User: Which surface of RsfS, the ribosomal silencing factor from Pseudomonadota, does this nanobody cover?

Target: MTSEQLKDFVVKLLDEKKATNIHVIDVRGKSALTDFMVIASGTSSRQVSSLAEILQTSLHKEKIRALSLEGRSEGEWVLMDLNDVIVHLFKPEIRDHYNLETLWAEGEKSISAQRGLPSTLTP

Starting nanobody: QVQLQESGGGLVQAGGSLRLSCAASGSIFRIIGTGWYRQAPGKEREQVAGIDFRDVIGYADSVKGRFTISRDNDTVYLQMNSLKPEDTAVYYCAAVVLESDDSGRPHEYWGQGTQVTVSS

Here is the predicted structure of the unmutated complex.
């Protein structure tokens, strides 16, 4: 499975399983270590954990094992490292809080770097 | 607990260079991403560069081509070349970290800041 096919597989499965705000950042030619980042939200910690488990199980049927999977037990922020594709699954409030898409704006131009302070900065 | 420590700030003439370092220590499972931010007097804090654990890198337009972010283990660097008086600010590093004893909650940490002053 190519990196683009893997990205498409992940996005399709997340959409079918009702993940929201699915955003793909193409970093080919901008990173030597990965090709795509996929960021999505679940409505609850349980849905985020379930999405992670469903992704892992479905990818395993395709003979693809994640290099790592972190955060599944709490379901606040799951990181799944598929090497060519990095998947981040969030509860919405955690996603809004960190605004990580601005950190990774290389693929879309730097406009988001001007927005990009974490919302937990001390007043 | 995680600490971030900036170093490398100082006074430099326009056209000069400085290299900032941000060293992370503590109970770290994974640093998801690290950014450099700056704040000039009377201005809002802005992100100038960022790098993640897969070396995906971003820059603000105002520094692109002059600044280079890089990472070596838990230390992140900002090489600042062709410095201008407009680059004068306090520079902060911040990182989003998964701690080794945390149940998957990310935490953000900030350094204390280092002053960069570019004289004309």
């Amino acid at each position: 499975m190519t990196s683009e096919q893997l990205k498409d597989f992940v996005v399709k499965l997340l959409d079918e399983k009702k993940a929201t705000n699915i955003h793909v950042i193409d970093v080919r030619g901008k990173s030597a270590l990965t090709d795509f980042m996929v960021i999505a939200s679940g409505t609850s910690s349980r849905q985020v954990s379930s999405l992670a488990e469903i992704l892992q199980t479905s990818l395993h049927k395709e003979k693809i094992r994640a290099l790592s999977l972190e955060g599944r037990s709490e379901g606040e922020w799951v990181l799944m490292d598929l090497n060519d594709v990095i998947v981040h699954l969030f509860k919405p409030e955690i996603r809004d809080h960190y605004n990580l898409e601005t950190l990774w704006a290389e693929g879309e131009k730097s406009i988001s770097a001007q927005r990009g302070l974490p919302s937990t900065l001390t007043p | 607990q995680v600490q971030l420590q900036e170093s490398g700030g100082g006074l430099v003439q326009a056209g000069g260079s400085l290299r900032l370092s941000c060293a992370a220590s503590g109970s770290i499972f994974r640093i998801i991403g690290t950014g450099w931010y700056r704040q000039a007097p009377g201005k809002e804090r802005e992100q100038v560069a960022g790098i993640d654990f897969r070396d995906v890198i971003g820059y603000a337009d105002s520094v692109k081509g002059r600044f280079t972010i890089s990472r070596d283990n838990d230390t992140v660097y900002l090489q600042m070349n062709s410095l201008k008086p407009e680059d004068t600010a306090v520079y902060y590093c911040a990182a989003v970290v998964l701690e080794s004893d945390d149940s998957g909650r990310p935490h953000e940490y900030w350094g204390q800041g280092t002053q960069v002053t570019v004289s004309s």

Model: It covers a face of strands bearing the target's Glu70, Trp77, Leu79, Asp81 and Ile86, flanked by a loop around Leu33 and helical residues Tyr98 and Trp104. Every structure here, and every gain, loss or tie, is computed rather than measured. Numbering runs sequentially along each chain, without an antibody scheme.

User: Does Arg30→His + Asp55→Asn reduce the nanobody's affinity for the target?

Model: Yes, predicted affinity falls, so the start remains the running best. In CDR1, Arg30 hydrogen-bonds to target Ser68 and forms a salt bridge with Glu70; in CDR2, Asp55 rests against target Leu33. The shorter, mostly neutral histidine may miss that bridge, but the mutant has no reliable pose to confirm it.

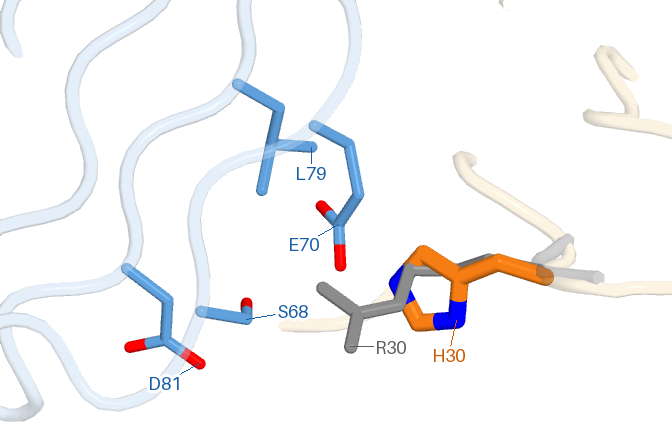
Arg30→His, overlaid on the earlier pose near Ser68, Glu70, Leu79 and Asp81, with the old side chain gray, the new orange and target residues blue. Each close-up shows one of several predicted models, with close polar atoms joined by dashes; the description keeps to bonds found in a majority of the models.

User: True or false: Gly58→Tyr + Val96→Asn would cost the nanobody some binding.

Model: True, binding is predicted to drop, and both swaps are discarded. Gly58 in CDR2 grazes target Leu103 and Glu106, while Val96 in CDR3 packs against target Trp77 and Tyr98. Polar asparagine may suit those rings poorly, or tyrosine may crowd its site; the mutant's placement is uncertain.

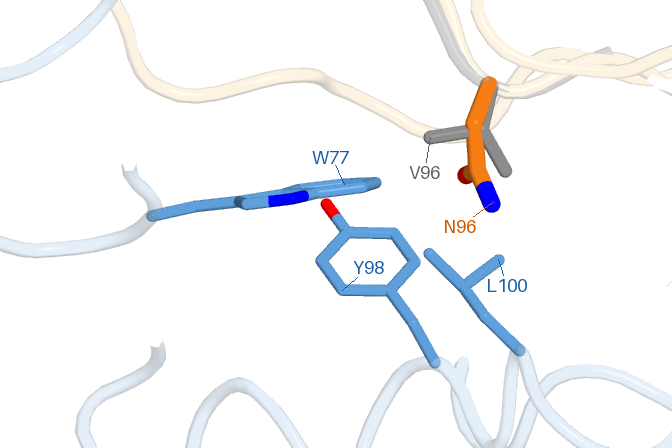
Val96→Asn on the earlier pose, with target Trp77, Tyr98 and Leu100.

User: Is the Gly33→Arg + Ser103→Trp mutant going to bind worse?

Model: Yes, worse in the prediction, so it is set aside. Gly33 in CDR1 has no lasting target contact, and Ser103 in CDR3 only brushes target Ser73 and Glu74. Both swaps add bulk, but without a dependable pose the contacts cannot explain the loss.

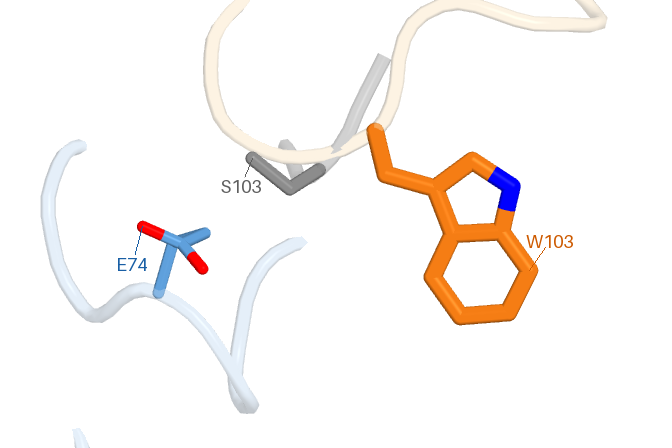
Ser103→Trp on the earlier pose, beside target Glu74.

User: Does Gly35→Asp + Gly58→Pro improve recognition of the target?

Model: No, predicted recognition worsens, and the start stays. Gly35 in CDR1 makes no steady contact, and Gly58 skims target Leu103 and Glu106. No trustworthy pose emerges. Aspartate might bury a charge, or proline might strain the backbone.

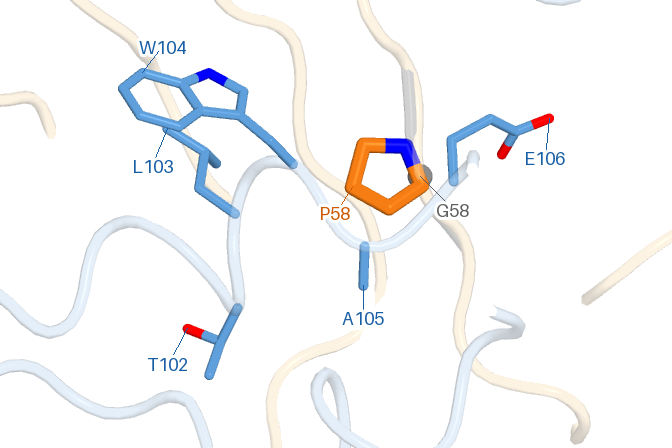
Gly58→Pro on the earlier pose, with target Leu103, Trp104 and Glu106.

User: Does Ser103→Gly + Pro106→Ala reduce affinity?

Model: No, it raises predicted affinity, making this the running best. In CDR3, Gly103 lightly touches target Gly71 as well as Ser73 and Glu74, and Ala106 keeps proline's contact with target Trp77 while adding Tyr98. The nanobody's Leu98 gains packing on target Trp77, and its Glu108 hydrogen-bonds to target Tyr98, though salt bridges to target Glu70 and Glu76 disappear. A more flexible loop may settle better against the aromatic rings.

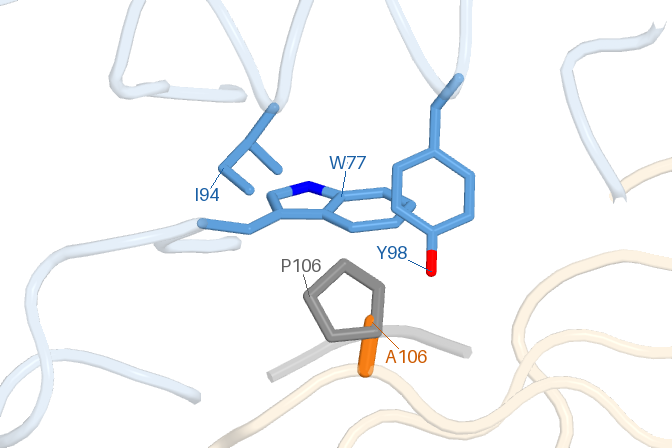
Pro106→Ala, with target Trp77, Ile94 and Tyr98.

User: True or false: Asp55→Leu + Ser100→Asp + Gly103→Trp would cost some binding.

Model: True, the predicted loss is large, and none is kept. Asp55 lies on target Leu33, while CDR3's Ser100 and Gly103 skim the target's Glu70 and Glu74 region. A new aspartate could be repelled there, but the mutant has no credible pose to single out a cause.

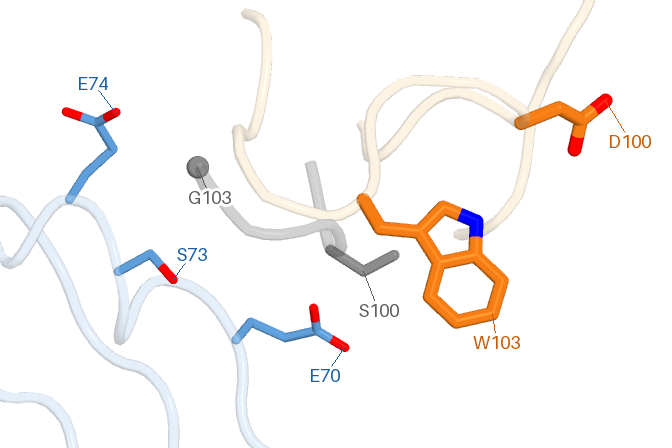
Gly103→Trp and Ser100→Asp on the earlier pose, with target Glu70, Ser73 and Glu74.

User: Is Ile57→Met + Gly104→Glu going to bind worse?

Model: Yes, far worse by prediction, so both are dropped. Ile57 in CDR2 grazes target Leu103, Trp104 and Glu106; Gly104 in CDR3 grazes target Gly71, Glu74 and Trp77. The mutant cannot be placed reliably. Possibly the loop needs glycine's flexibility at 104.

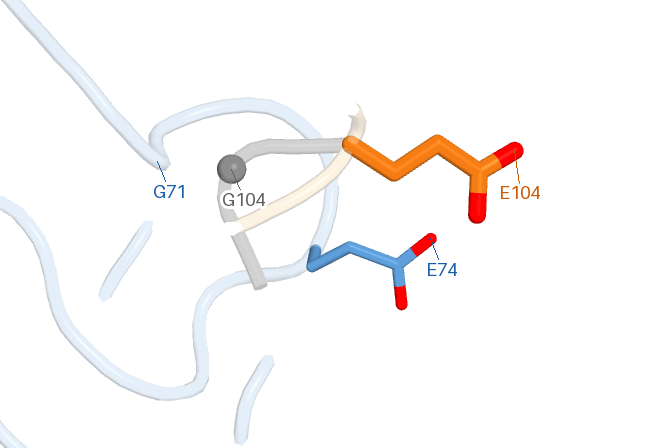
Gly104→Glu on the earlier pose, near target Gly71 and Glu74.

User: Does Leu98→Phe improve recognition?

Model: Yes, computed recognition improves, and it joins the running best. In CDR3, leucine packs against target Glu70, Trp77 and Leu79; phenylalanine keeps Glu70 and Trp77 and trades Leu79 for Gly71. Its flat ring plausibly fits over the backbone that glycine leaves exposed. The nanobody's Arg30 also gains salt bridges with target Glu70 and Asp81. As the only swap, phenylalanine earns the credit.

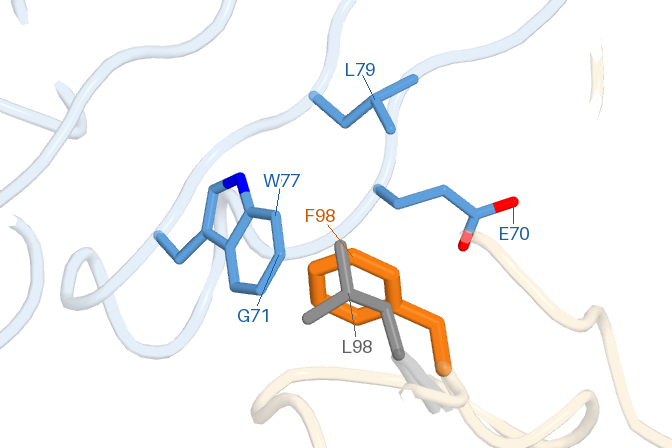
Leu98→Phe, with target Glu70, Gly71, Trp77 and Leu79.

User: Does Phe53→Tyr + Ala106→Pro reduce affinity?

Model: No, predicted affinity rises, and both carry forward. In CDR2, Tyr53 keeps phenylalanine's packing on target Leu79 and Asp81, gives up Ile86, and hydrogen-bonds to Asp81, which loses its bridge to the nanobody's Arg30. A hydroxyl suits an acid at the edge of a greasy patch, although its share of the gain is not isolated. The restored Pro106 sits on target Trp77, as alanine did.

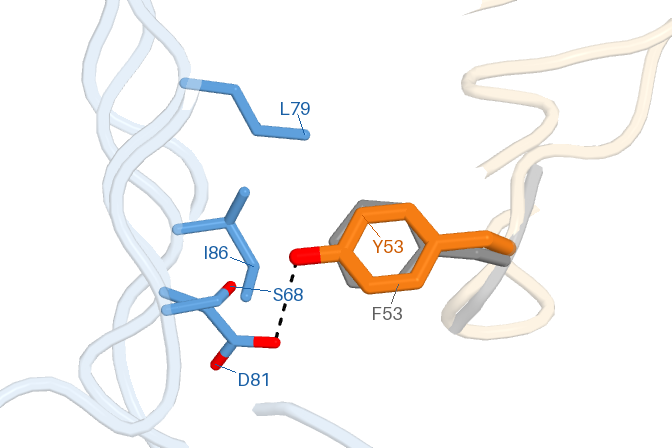
Phe53→Tyr, with target Ser68, Leu79, Asp81 and Ile86.

User: True or false: Tyr53→Phe + Arg54→Lys + Glu108→Val would cost some binding.

Model: True, modelled binding weakens as the pose shifts, and the running best stands. Phe53 cannot hydrogen-bond to target Asp81. Lys54 keeps arginine's salt bridge to that residue but loses its hydrogen bonds to target Leu33 and Asn83. In CDR3, Val108 exchanges a hydrogen bond with target His97 for packing on Tyr98. Each swap removes polar contacts, so any could contribute.

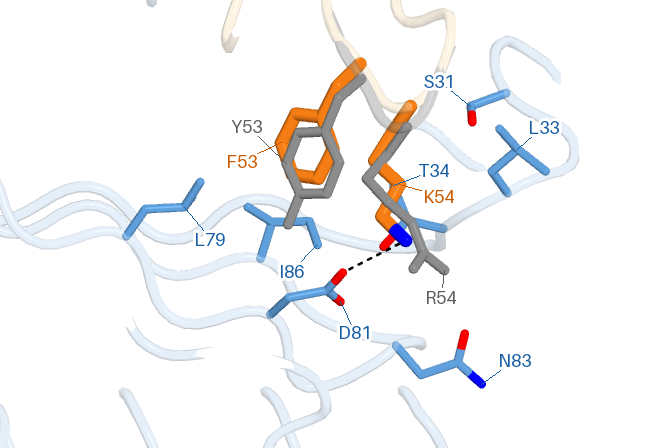
Arg54→Lys and Tyr53→Phe, with target Leu33, Leu79, Asp81, Asn83 and Ile86.

User: Is Gly50→Leu + Gly58→Lys going to bind worse?

Model: Yes, the prediction is much worse, and neither is kept. Both CDR2 glycines lightly touch target Leu103 and Trp104, and the mutant finds no convincing pose. Larger side chains may lack room against that helix, which would fit the tyrosine and proline mutants at 58 too.

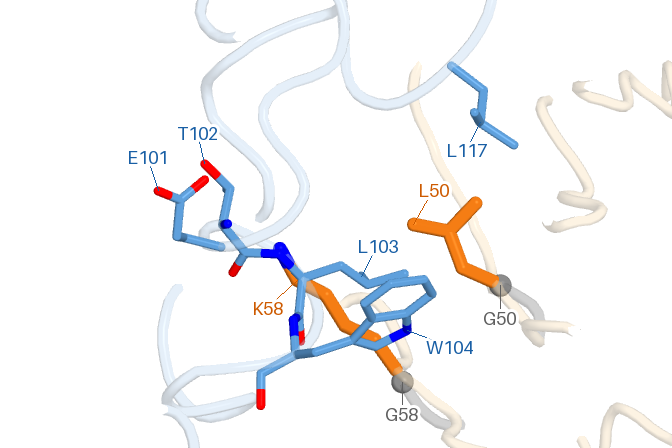
Gly58→Lys and Gly50→Leu on the earlier pose, near target Leu103 and Trp104.

User: Does Gly33→Ile + Asp52→Ala + Ile57→Thr improve recognition?

Model: Yes, predicted recognition improves, and all enter the running best. Ile33 reaches target Trp104, which glycine did not. In CDR2, Ala52 packs on that ring as aspartate did, without the charge. Thr57 retains isoleucine's backbone pairing with target Lys30 and adds hydrogen bonds to Lys30's backbone and, through its own backbone, to Trp104. Nonpolar surroundings probably suit the tryptophan, but the credit cannot be divided.

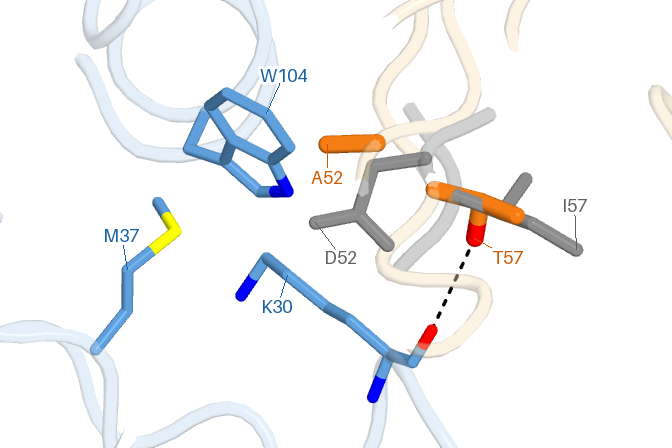
Ile57→Thr and Asp52→Ala, with target Lys30, Met37 and Trp104.

User: Does Arg54→Tyr reduce affinity?

Model: Yes, computed affinity drops, so arginine stays. Tyrosine still packs on target Thr34 and Ile86, and adds Met37 and a hydrogen bond to His88. However, it loses target Leu33 and the Asp81 salt bridge, and the nanobody's Thr57 lets go of target Lys30. With the lysine mutant, this suggests the site prefers arginine's combination of charge, reach and hydrogen bonding.

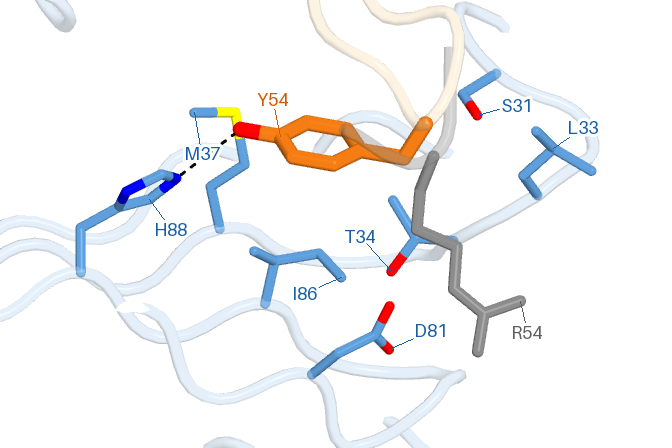
Arg54→Tyr, with target Leu33, Thr34, Met37, Asp81, Ile86 and His88.

User: True or false: Asp55→Tyr + Gly104→Arg would cost some binding.

Model: True, predicted binding falls steeply, and both are discarded. Tyr55 leaves target Leu33 for Val27, Lys30, Ser31 and Trp104, while Arg104 presses on target Glu74, which glycine only brushed. The pose shifts, and the nanobody's Arg54 loses target Ser31, Thr34 and Ile86. The new contacts seem to come at that anchor's expense.

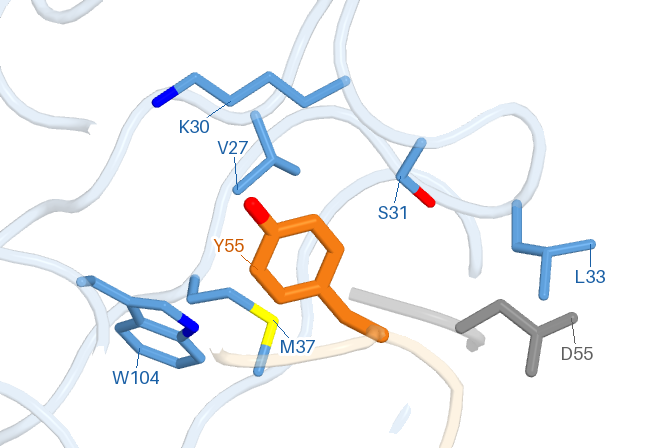
Asp55→Tyr, with target Val27, Lys30, Ser31, Leu33 and Trp104.

User: Is Gly103→Lys going to bind worse?

Model: No, it is predicted to bind about equally, and glycine stays. Gly103 makes backbone hydrogen bonds with target Ser73 and Glu74, whereas lysine merely grazes Gly71 and forms no salt bridge. Those backbone bonds therefore look dispensable.

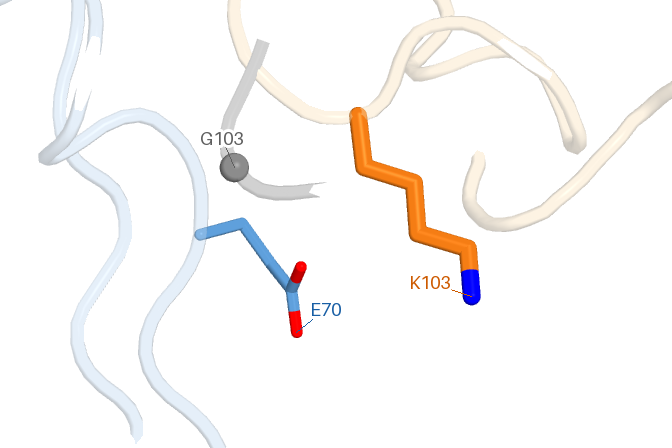
Gly103→Lys near target Glu70, with the earlier nanobody overlaid on the new pose.

User: Does Arg30→Met + Ile32→Leu improve recognition?

Model: Yes, modelled recognition improves, and this becomes the running best. Met30 replaces the salt bridge to target Glu70 with packing on Glu70 and Leu79. Also in CDR1, Leu32 keeps isoleucine's contact with target Trp77 and adds Leu79. Covering that leucine may outweigh the bridge. Position 30 evidently need not be charged, so lost charge alone is a doubtful explanation for the histidine mutant.

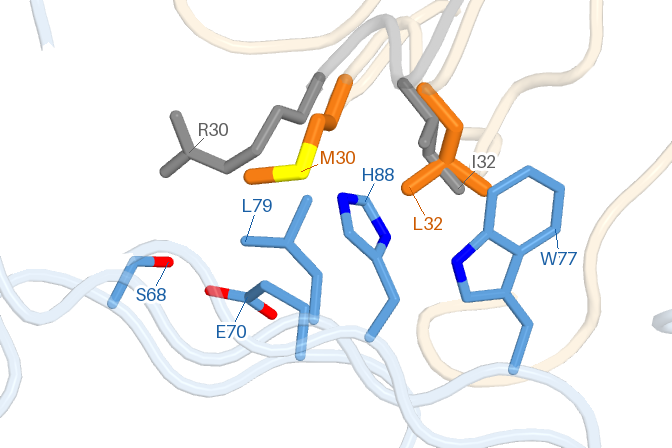
Arg30→Met and Ile32→Leu, with target Glu70, Trp77 and Leu79.

User: Does Asp55→Ser + Val56→Trp + Glu108→Trp reduce affinity?

Model: Yes, predicted affinity falls sharply, and none is kept. Ser55 leaves target Leu33 for Ser31 and Met37. Trp56 keeps valine's contacts with target Val27 and Trp104 and reaches Gly107, but loses Ser31 and Met37. Trp108 stays on target Tyr98 without the hydrogen bond to His97. The pose shifts, again pulling the nanobody's Arg54 off target Ser31, Thr34 and Ile86, perhaps because tryptophan overfills valine's niche.

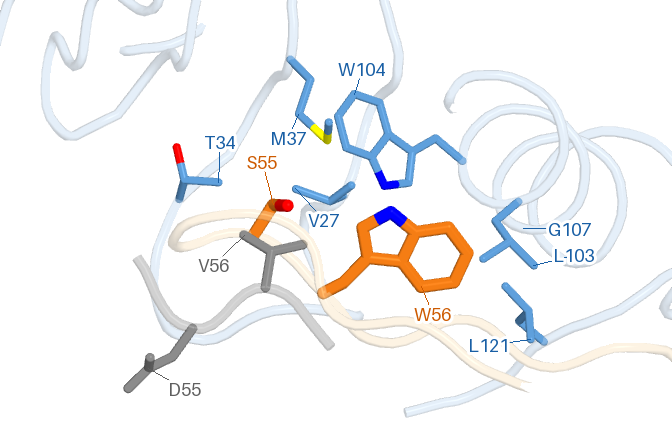
Val56→Trp and Asp55→Ser, with target Val27, Thr34, Met37, Trp104 and Gly107.

User: Which design comes out best overall?

Model: The one carrying Arg30→Met + Ile32→Leu + Gly33→Ile + Asp52→Ala + Phe53→Tyr + Ile57→Thr + Leu98→Phe + Ser103→Gly. It is predicted to bind far better than the start, with a confidently modelled interface.

Final nanobody: QVQLQESGGGLVQAGGSLRLSCAASGSIFMILITGWYRQAPGKEREQVAGIAYRDVTGYADSVKGRFTISRDNDTVYLQMNSLKPEDTAVYYCAAVVFESDDGGRPHEYWGQGTQVTVSS

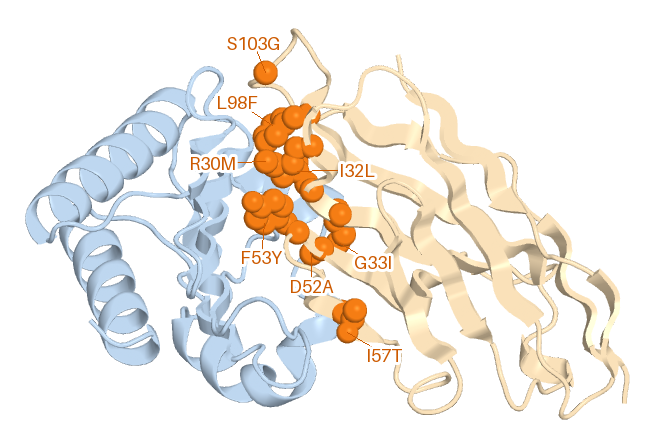
The final complex, with the target pale blue, the nanobody pale orange and side chains that differ from the start as orange spheres.

User: What does this target want from a binder?

Model: The predictions favor nonpolar cover over the target's strands, from nanobody Met30, Leu32, Val96, Phe98 and Pro106 around target Glu70, Trp77 and Leu79. At target Asp81, they favor a hydrogen-bonding ring at nanobody position 53 and arginine at 54. Around target Trp104, they favor compact side chains, nanobody Ala52 and Val56, with Ile33 nearby and Thr57 bonding to the backbone of target Lys30. Only the swaps at 54, 98 and 103 appear alone, so the other preferences are less certain.

The predictions disfavor bulk at nanobody position 56, replacing Asp55 or Glu108, and replacing the glycines at 35, 50, 58 and 104, though each of those changes comes with others. Above all, they argue against adding contacts that pull the nanobody's Arg54 from its place among target Ser31, Thr34, Asp81 and Ile86.